Q: The target is an AAA ATPase AAA+ lid domain-containing protein from Pentapetalae, and the sequence here may be just one domain of it. The binder is a 90-residue minibinder.
Target: MHSGRLDRKIEFPHPTKEAIAWILQIHSRKMNVHPDVNFEELGRSTDDFNGAQLKAVCAEVGMLALRRDASEENHEDFNEGIIQVQAKKKASLHYYA
Starting binder: SEYKRILMEPTITILETAVMRAEDKGDKAMARELKRALRFARYVKRYSMSKRNFRRLARMMFRIVRKLERKGELEPAKHIRESADKLLAQ

Predicted structure:
Amino acid sequence: MHSGRLDRKIEFPHPTKEAIAWILQIHSRKMNVHPDVNFEELGRSTDDFNGAQLKAVCAEVGMLALRRDASEENHEDFNEGIIQVQAKKKASLHYYA
Amino acid sequence: SEYKRILMEPTITILETAVMRAEDKGDKAMARELKRALRFARYVKRYSMSKRNFRRLARMMFRIVRKLERKGELEPAKHIRESADKLLAQ
């Protein structure tokens, strides 16, 4: 049953997109972050991610920057990191039968 | 239930993020308080997700919020306050 009242009243267990942006920002500070990284946009792109997935994104981003021999994480690293975590999420749903 | 455990994930993530930030700033007293709240949040998630425990956790978090606000650290205070409000709404 879908209800507009329920949708407006129910807060899902995921962090808000504003909180996600803050989480990504704090957890990515282990490495320099390029000033062009738009954490608000990243928060919108990951609004269904839980905290473990957000931490996984930050770990993947660091690895991607290191692989391209960079001293800074850029926005493309974050987009690719999100894709990598999404790919693992899909693989888990098709989990070893 | 697993759904109840999932309901605590945002609170735990926010507290973990706040701990990391406090440690990065060298604020040992704040990190200690946040870790105490984090340990209780993990206890609540694993063993006892009652309204009483949600209220107790929220009180711990509001105390931290007031200290952060007095220090002018408004961004972490905002996220912790919103999380505590969601606990009270449960």
């Amino acid at each position: 049953m879908h209800s507009g009242r329920l949708d407006r009243k129910i807060e899902f267990p995921h962090p808000t997109k504003e909180a996600i942006a803050w989480i990504l920002q704090i957890h990515s500070r282990k490495m320099n972050v390029h000033p062009d990284v738009n954490f608000e946009e990243l928060g919108r792109s990951t609004d269904d991610f839980n905290g473990a997935q957000l931490k996984a994104v930050c770990a993947e981003v660091g690895m991607l920057a290191l692989r391209r021999d960079a001293s800074e994480e850029n926005h493309e690293d974050f987009n690719e990191g999100i894709i990598q975590v999404q790919a693992k999420k899909k693989a888990s749903l098709h989990y070893y039968a | 239930s697993e759904y109840k455990r999932i309901l605590m994930e945002p609170t735990i993530t926010i507290l973990e993020t706040a701990v990391m930030r406090a440690e990065d700033k060298g604020d040992k007293a704040m990190a200690r308080e946040l870790k105490r709240a984090l340990r209780f949040a993990r206890y609540v998630k694993r063993y006892s997700m009652s309204k009483r425990n949600f209220r107790r956790l929220a009180r711990m978090m509001f105390r931290i919020v007031r200290k952060l606000e007095r220090k002018g650290e408004l961004e972490p205070a905002k996220h912790i306050r919103e999380s505590a409000d969601k606990l009270l709404a449960q």
Where does the binder sit, and how solid is this picture?

A: The structures and the rankings alike are computed, not measured, so every statement about binding here is a prediction. The modelled site has two parts. One is a helical face with W22, I23, I26 and H27 at its center and G51 and K55 alongside. The other is a proline-rich loop, F12 to T16. The binder covers them with its first and fourth helices. In helix 1, I6, L7 and P10 meet the loop, while T13, I14, E16, T17 and M20 run along the helical face. In helix 4, E75, P76 and H79 gather around target W22.

Q: The first candidate combines E16->L in helix 1 with P76->A in helix 4. How does it fare?

A: It ranks worse, so the starting design remains the incumbent. Binder E16 forms a salt bridge with target K55, and L16 has no steady contact in its place. A76 still touches target W22, as P76 does. An uncharged leucine cannot pair with a lysine, which may be part of the cost, but the two swaps are not separated.

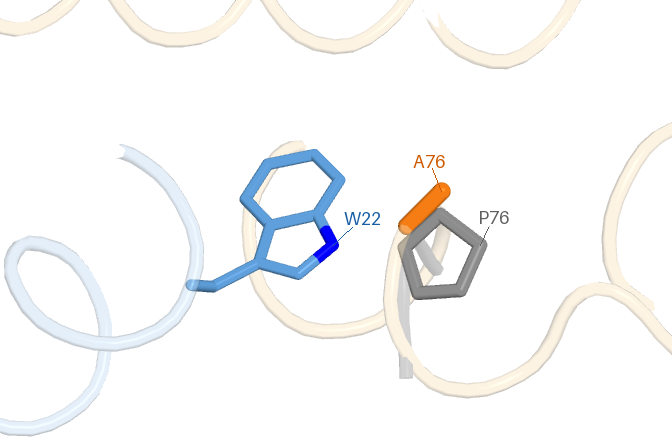
Close-up of P76->A beside target W22, with the old side chain gray, the new one orange and the target residue blue. Only one of the repeated predictions is pictured each time, with dashes for its possible hydrogen bonds; only those that persist from model to model count as bonds in the text.

Q: And E16->A together with E75->W?

A: This ranks far worse, and the incumbent stays. E16 offers its salt bridge to target K55, and E75 lies against target W22. The model settles on no reliable placement for this candidate, so there are no new contacts to read. Losing the charge opposite K55 may again contribute, but the tryptophan could be equally to blame.

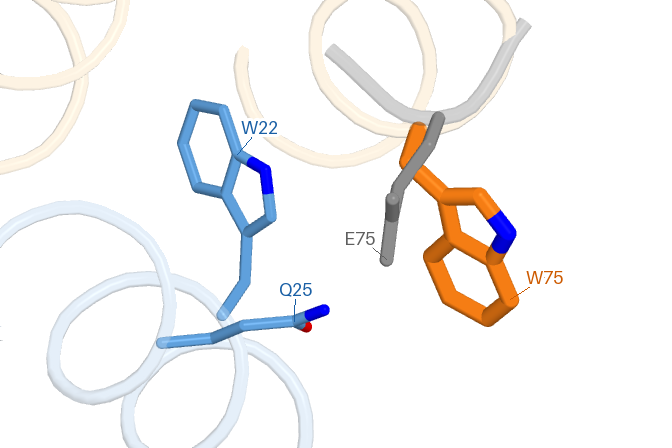
E75->W laid onto the earlier design's pose, near target W22 and Q25.

Q: Next, I14->L in helix 1 with K86->R in helix 4.

A: It ranks worse, and nothing carries forward. L14 keeps the contacts of I14 with target W22 and I23. K86 has only a glancing touch on target H14 and T16, and R86 loses even that. Both swaps conserve the type of side chain, and the contacts do not explain the drop.

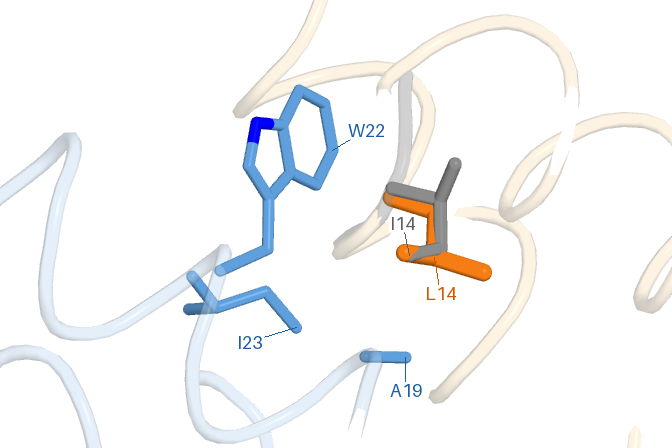
Close-up of I14->L, with target A19, W22 and I23.

Q: What about A18->L in helix 1 with E75->I in helix 4?

A: Far worse, so the incumbent holds. A18 only grazes target W22, while E75 rests on it. No dependable pose emerges for the pair. A larger side chain at 18 might crowd the interface, but this candidate alone cannot say which swap does the harm.

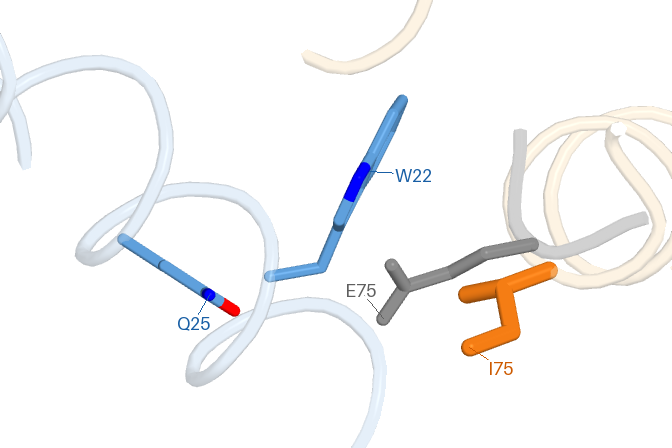
E75->I laid onto the earlier design's pose, near target W22 and Q25.

Q: Then two polar swaps in helix 1, T13->S and T17->N.

A: This one also ranks far worse and is dropped. T13 packs against target I23 and G51. T17 touches W22, I23, I26 and H27 of the target and hydrogen-bonds to H27. With the swaps, the predicted pose is no longer trustworthy. Both remove a methyl group from a largely greasy patch, a plausible reason, though their shares cannot be told apart.

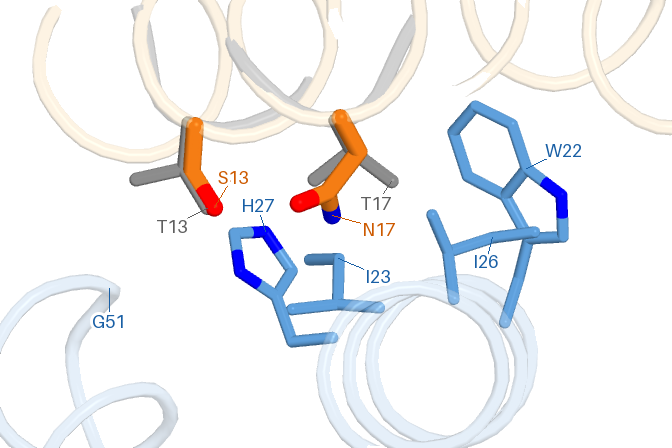
T13->S and T17->N laid onto the earlier design's pose, with target W22, I23, I26, H27 and G51.

Q: A single swap now: L7->A in helix 1.

A: It ranks about level with the incumbent, which is kept. L7 packs against target P13, and the smaller A7 just brushes it. That contact is apparently worth little by itself in the prediction.

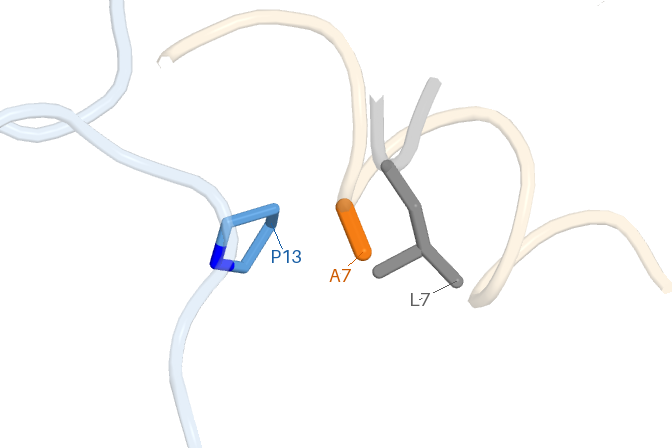
Close-up of L7->A at target P13.

Q: How about P10->S in helix 1 with H79->F in helix 4?

A: This ranks better, and both swaps carry forward in a new incumbent. P10 packs on target P13, H14 and P15. S10 keeps P15 and hydrogen-bonds to the backbone of P13. F79 touches the same target residues as H79: E18, A19 and W22. Elsewhere, Y3 gains contacts with the loop while I14 loses W22 and I23. A greasier aromatic ring beside a tryptophan is a likely help, as is the new hydrogen bond, but the gain belongs to the pair.

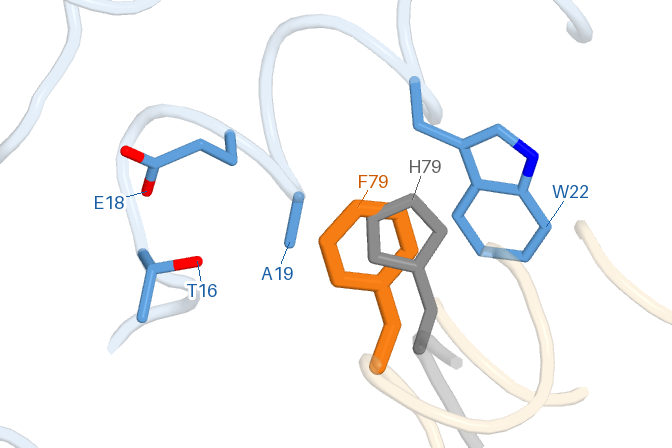
Close-up of H79->F among target T16, E18, A19 and W22.

Q: On that design, M20->N in helix 1 with K86->M in helix 4?

A: It ranks worse, and the incumbent stands. M20 packs on target H27, whereas N20 hydrogen-bonds to it. K86 hydrogen-bonds to the backbone of target F12 and H14; M86 packs on target I10 instead. Methionine's side chain cannot replace those hydrogen bonds from lysine, which may matter, though N20 is an equal suspect.

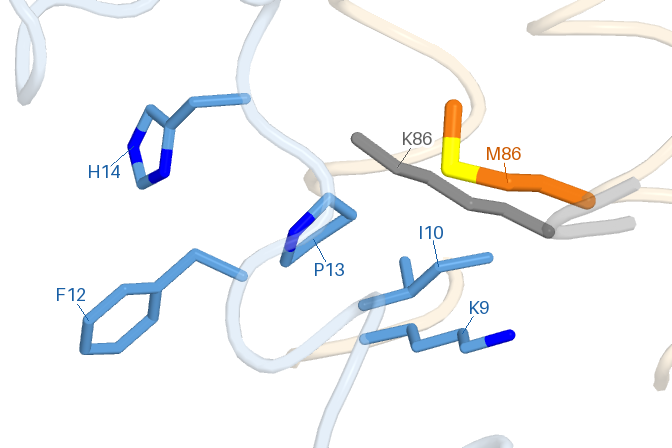
Close-up of K86->M, with target K9, I10, F12, P13 and H14.

Q: Two aromatics in helix 1: T17->F and M20->Y.

A: Worse again, with no change of incumbent. T17 gives up its hydrogen bond to target H27 and its contact with W22; F17 reaches I23, I26 and K55. Y20 moves from H27 to I26 and K30, and T13 loses I23. The rings are probably too bulky for this stretch, but the candidate does not show which one costs more.

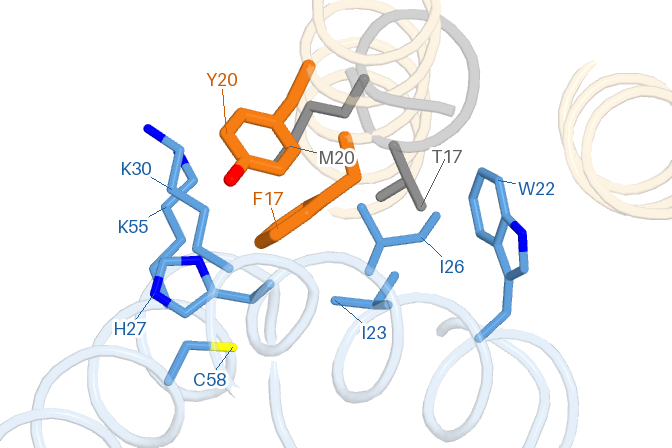
Close-up of T17->F and M20->Y, with target W22, I23, I26, H27, K30, K55 and C58.

Q: And I6->L, alone, in helix 1?

A: It ranks about the same, and the incumbent is kept. Both side chains pack on target P13 and H14. Isoleucine and leucine are similar in size and greasiness, so either seems to serve here.

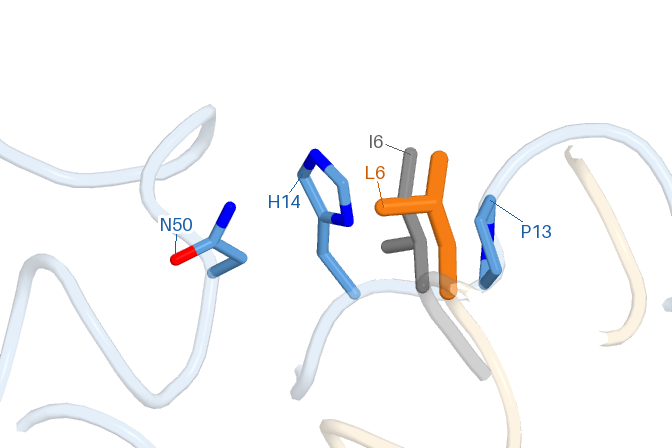
Close-up of I6->L, with target P13, H14 and N50.

Q: E75->I comes up again, this time without a partner.

A: It ranks better and becomes part of the incumbent. E75 and I75 both lie against target W22, and M20 also regains I26. An uncharged, greasy side chain probably suits a tryptophan better than a glutamate does. The result also casts suspicion on A18->L in the earlier pair, although the surrounding design has changed since.

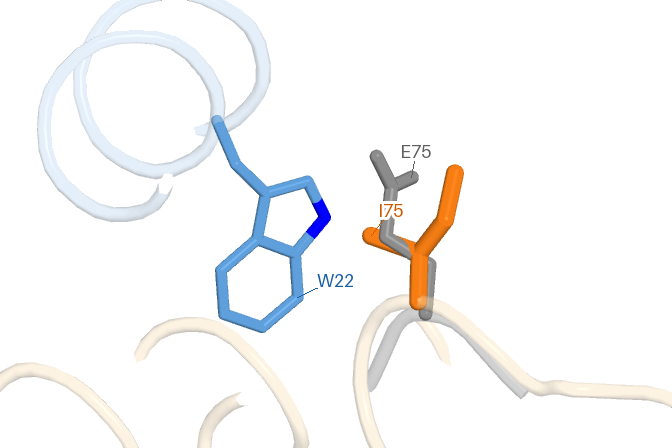
Close-up of E75->I at target W22.

Q: F79->I with A89->L, both in helix 4?

A: This ranks worse, so F79 and A89 stay. I79 holds on to target A19 and W22 but loses E18. A89 packs on target I10, and L89 has no steady contact. Isoleucine lacks the flat ring that phenylalanine can lay near W22, a reasonable explanation that the second swap keeps from being certain.

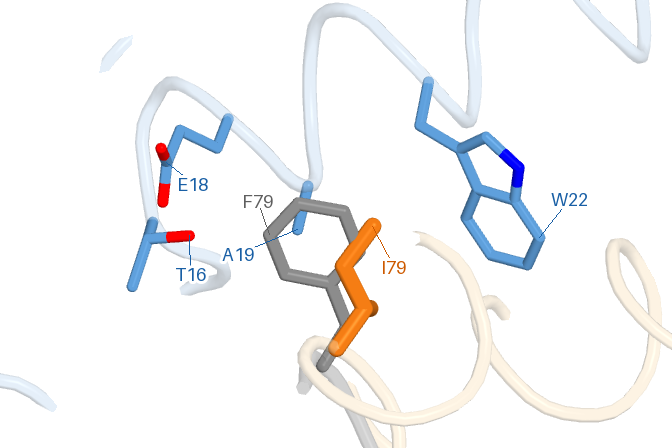
Close-up of F79->I among target T16, E18, A19 and W22.

Q: Now Y3->G near the start of helix 1, with K86->H in helix 4.

A: It ranks worse, leaving the incumbent in place. Y3 packs on target I10, E11 and P13 and hydrogen-bonds to the backbone of K9 and I10; G3 barely meets P13. H86 keeps a hydrogen bond to the backbone of F12, loses the one to H14 and gains one to E11. Glycine has no side chain to replace the tyrosine's contacts, probably a real loss, but the effects remain joined.

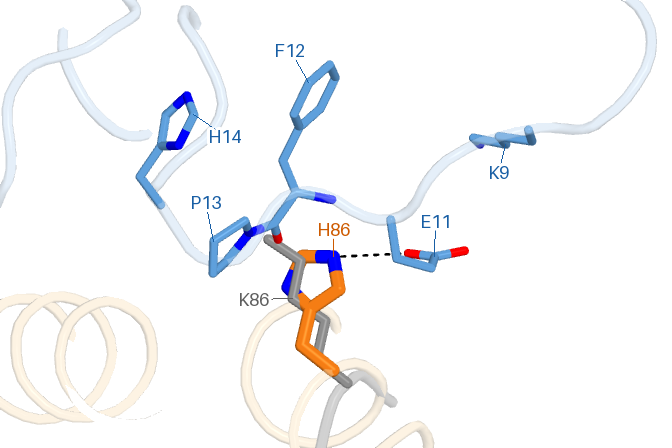
Close-up of K86->H, with target K9, E11, F12, P13 and H14.

Q: V19->I in helix 1 with A89->E in helix 4?

A: It ranks better, and both swaps are carried forward. Yet neither new side chain has a steady target contact, and A89 had one with I10. K86 also loses its hydrogen bonds to the loop, while E2 and I6 gain target F12 and L7 gains P13. The contacts shift without clearly explaining the improvement.

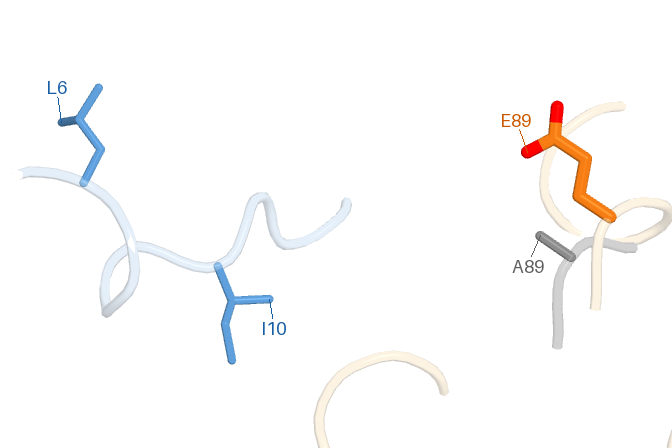
Close-up of A89->E, with target L6 and I10.

Q: What does S10->I do by itself?

A: It ranks far worse, and S10 remains. I10 packs on target P13, H14 and P15, but the hydrogen bond to the P13 backbone is gone, and I6 loses H14. Isoleucine's side chain cannot hydrogen-bond, so the extra greasy contact seems a poor trade.

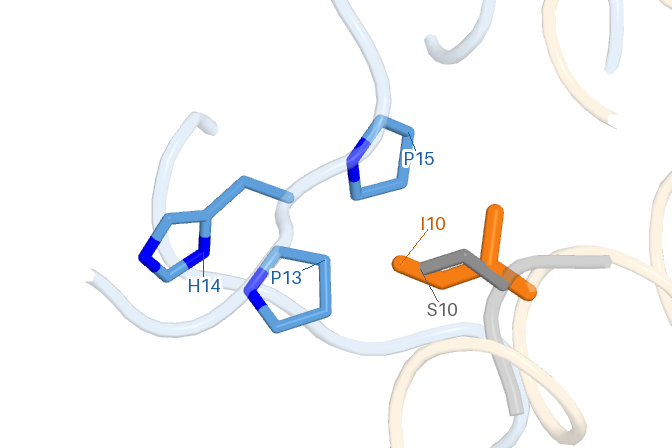
Close-up of S10->I, with target P13, H14 and P15.

Q: And E9->G in helix 1?

A: Worse, so E9 stays. It only skims target N50, and G9 has no steady contact. With so little contact to lose, the likelier cause is glycine's flexibility, which tends to weaken a helix.

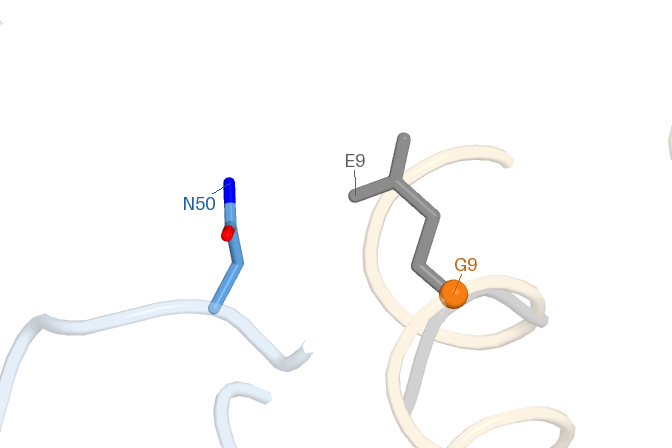
Close-up of E9->G near target N50.

Q: Which design stands at the end?

A: The incumbent with P10->S, V19->I, E75->I, H79->F and A89->E. It ranks far better than the start, and its interface is confidently predicted.
Final binder: SEYKRILMESTITILETAIMRAEDKGDKAMARELKRALRFARYVKRYSMSKRNFRRLARMMFRIVRKLERKGELIPAKFIRESADKLLEQ

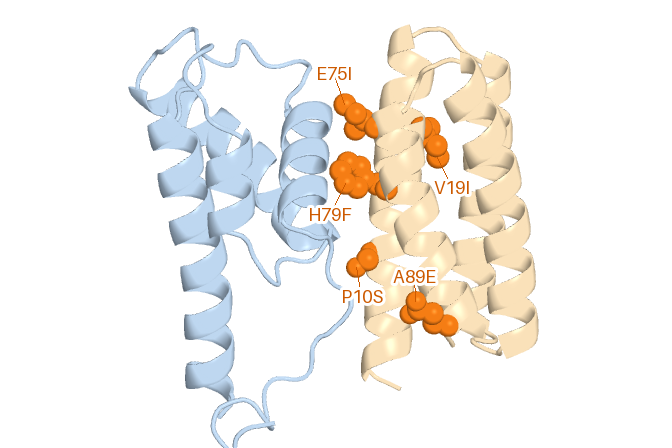
The whole final complex, target pale blue and binder pale orange, with the side chains that differ from the start as orange spheres.

Q: So what does this target want from a binder?

A: The predictions favor a greasy cradle for target W22, with a few well-placed polar groups around it. On helix 4, isoleucine at 75 is the clearest gain, since it improves the ranking alone. Phenylalanine at 79 looks better than histidine or isoleucine, though both comparisons include another swap. On helix 1, position 10 favors a small side chain that can hydrogen-bond to the proline loop; isoleucine there is costly even alone. Position 6 accepts isoleucine or leucine, and 7 tolerates alanine.

More tentatively, because every test came in a pair, keep E16 opposite target K55, T17 against I23, I26 and H27, M20 beside them, and Y3 on the loop. K86 is less clear: its replacements all sit in worse pairs, yet the final design does without its hydrogen bonds. Avoid glycine at 9, and be wary of bulk at 18 and of aromatics at 17 and 20.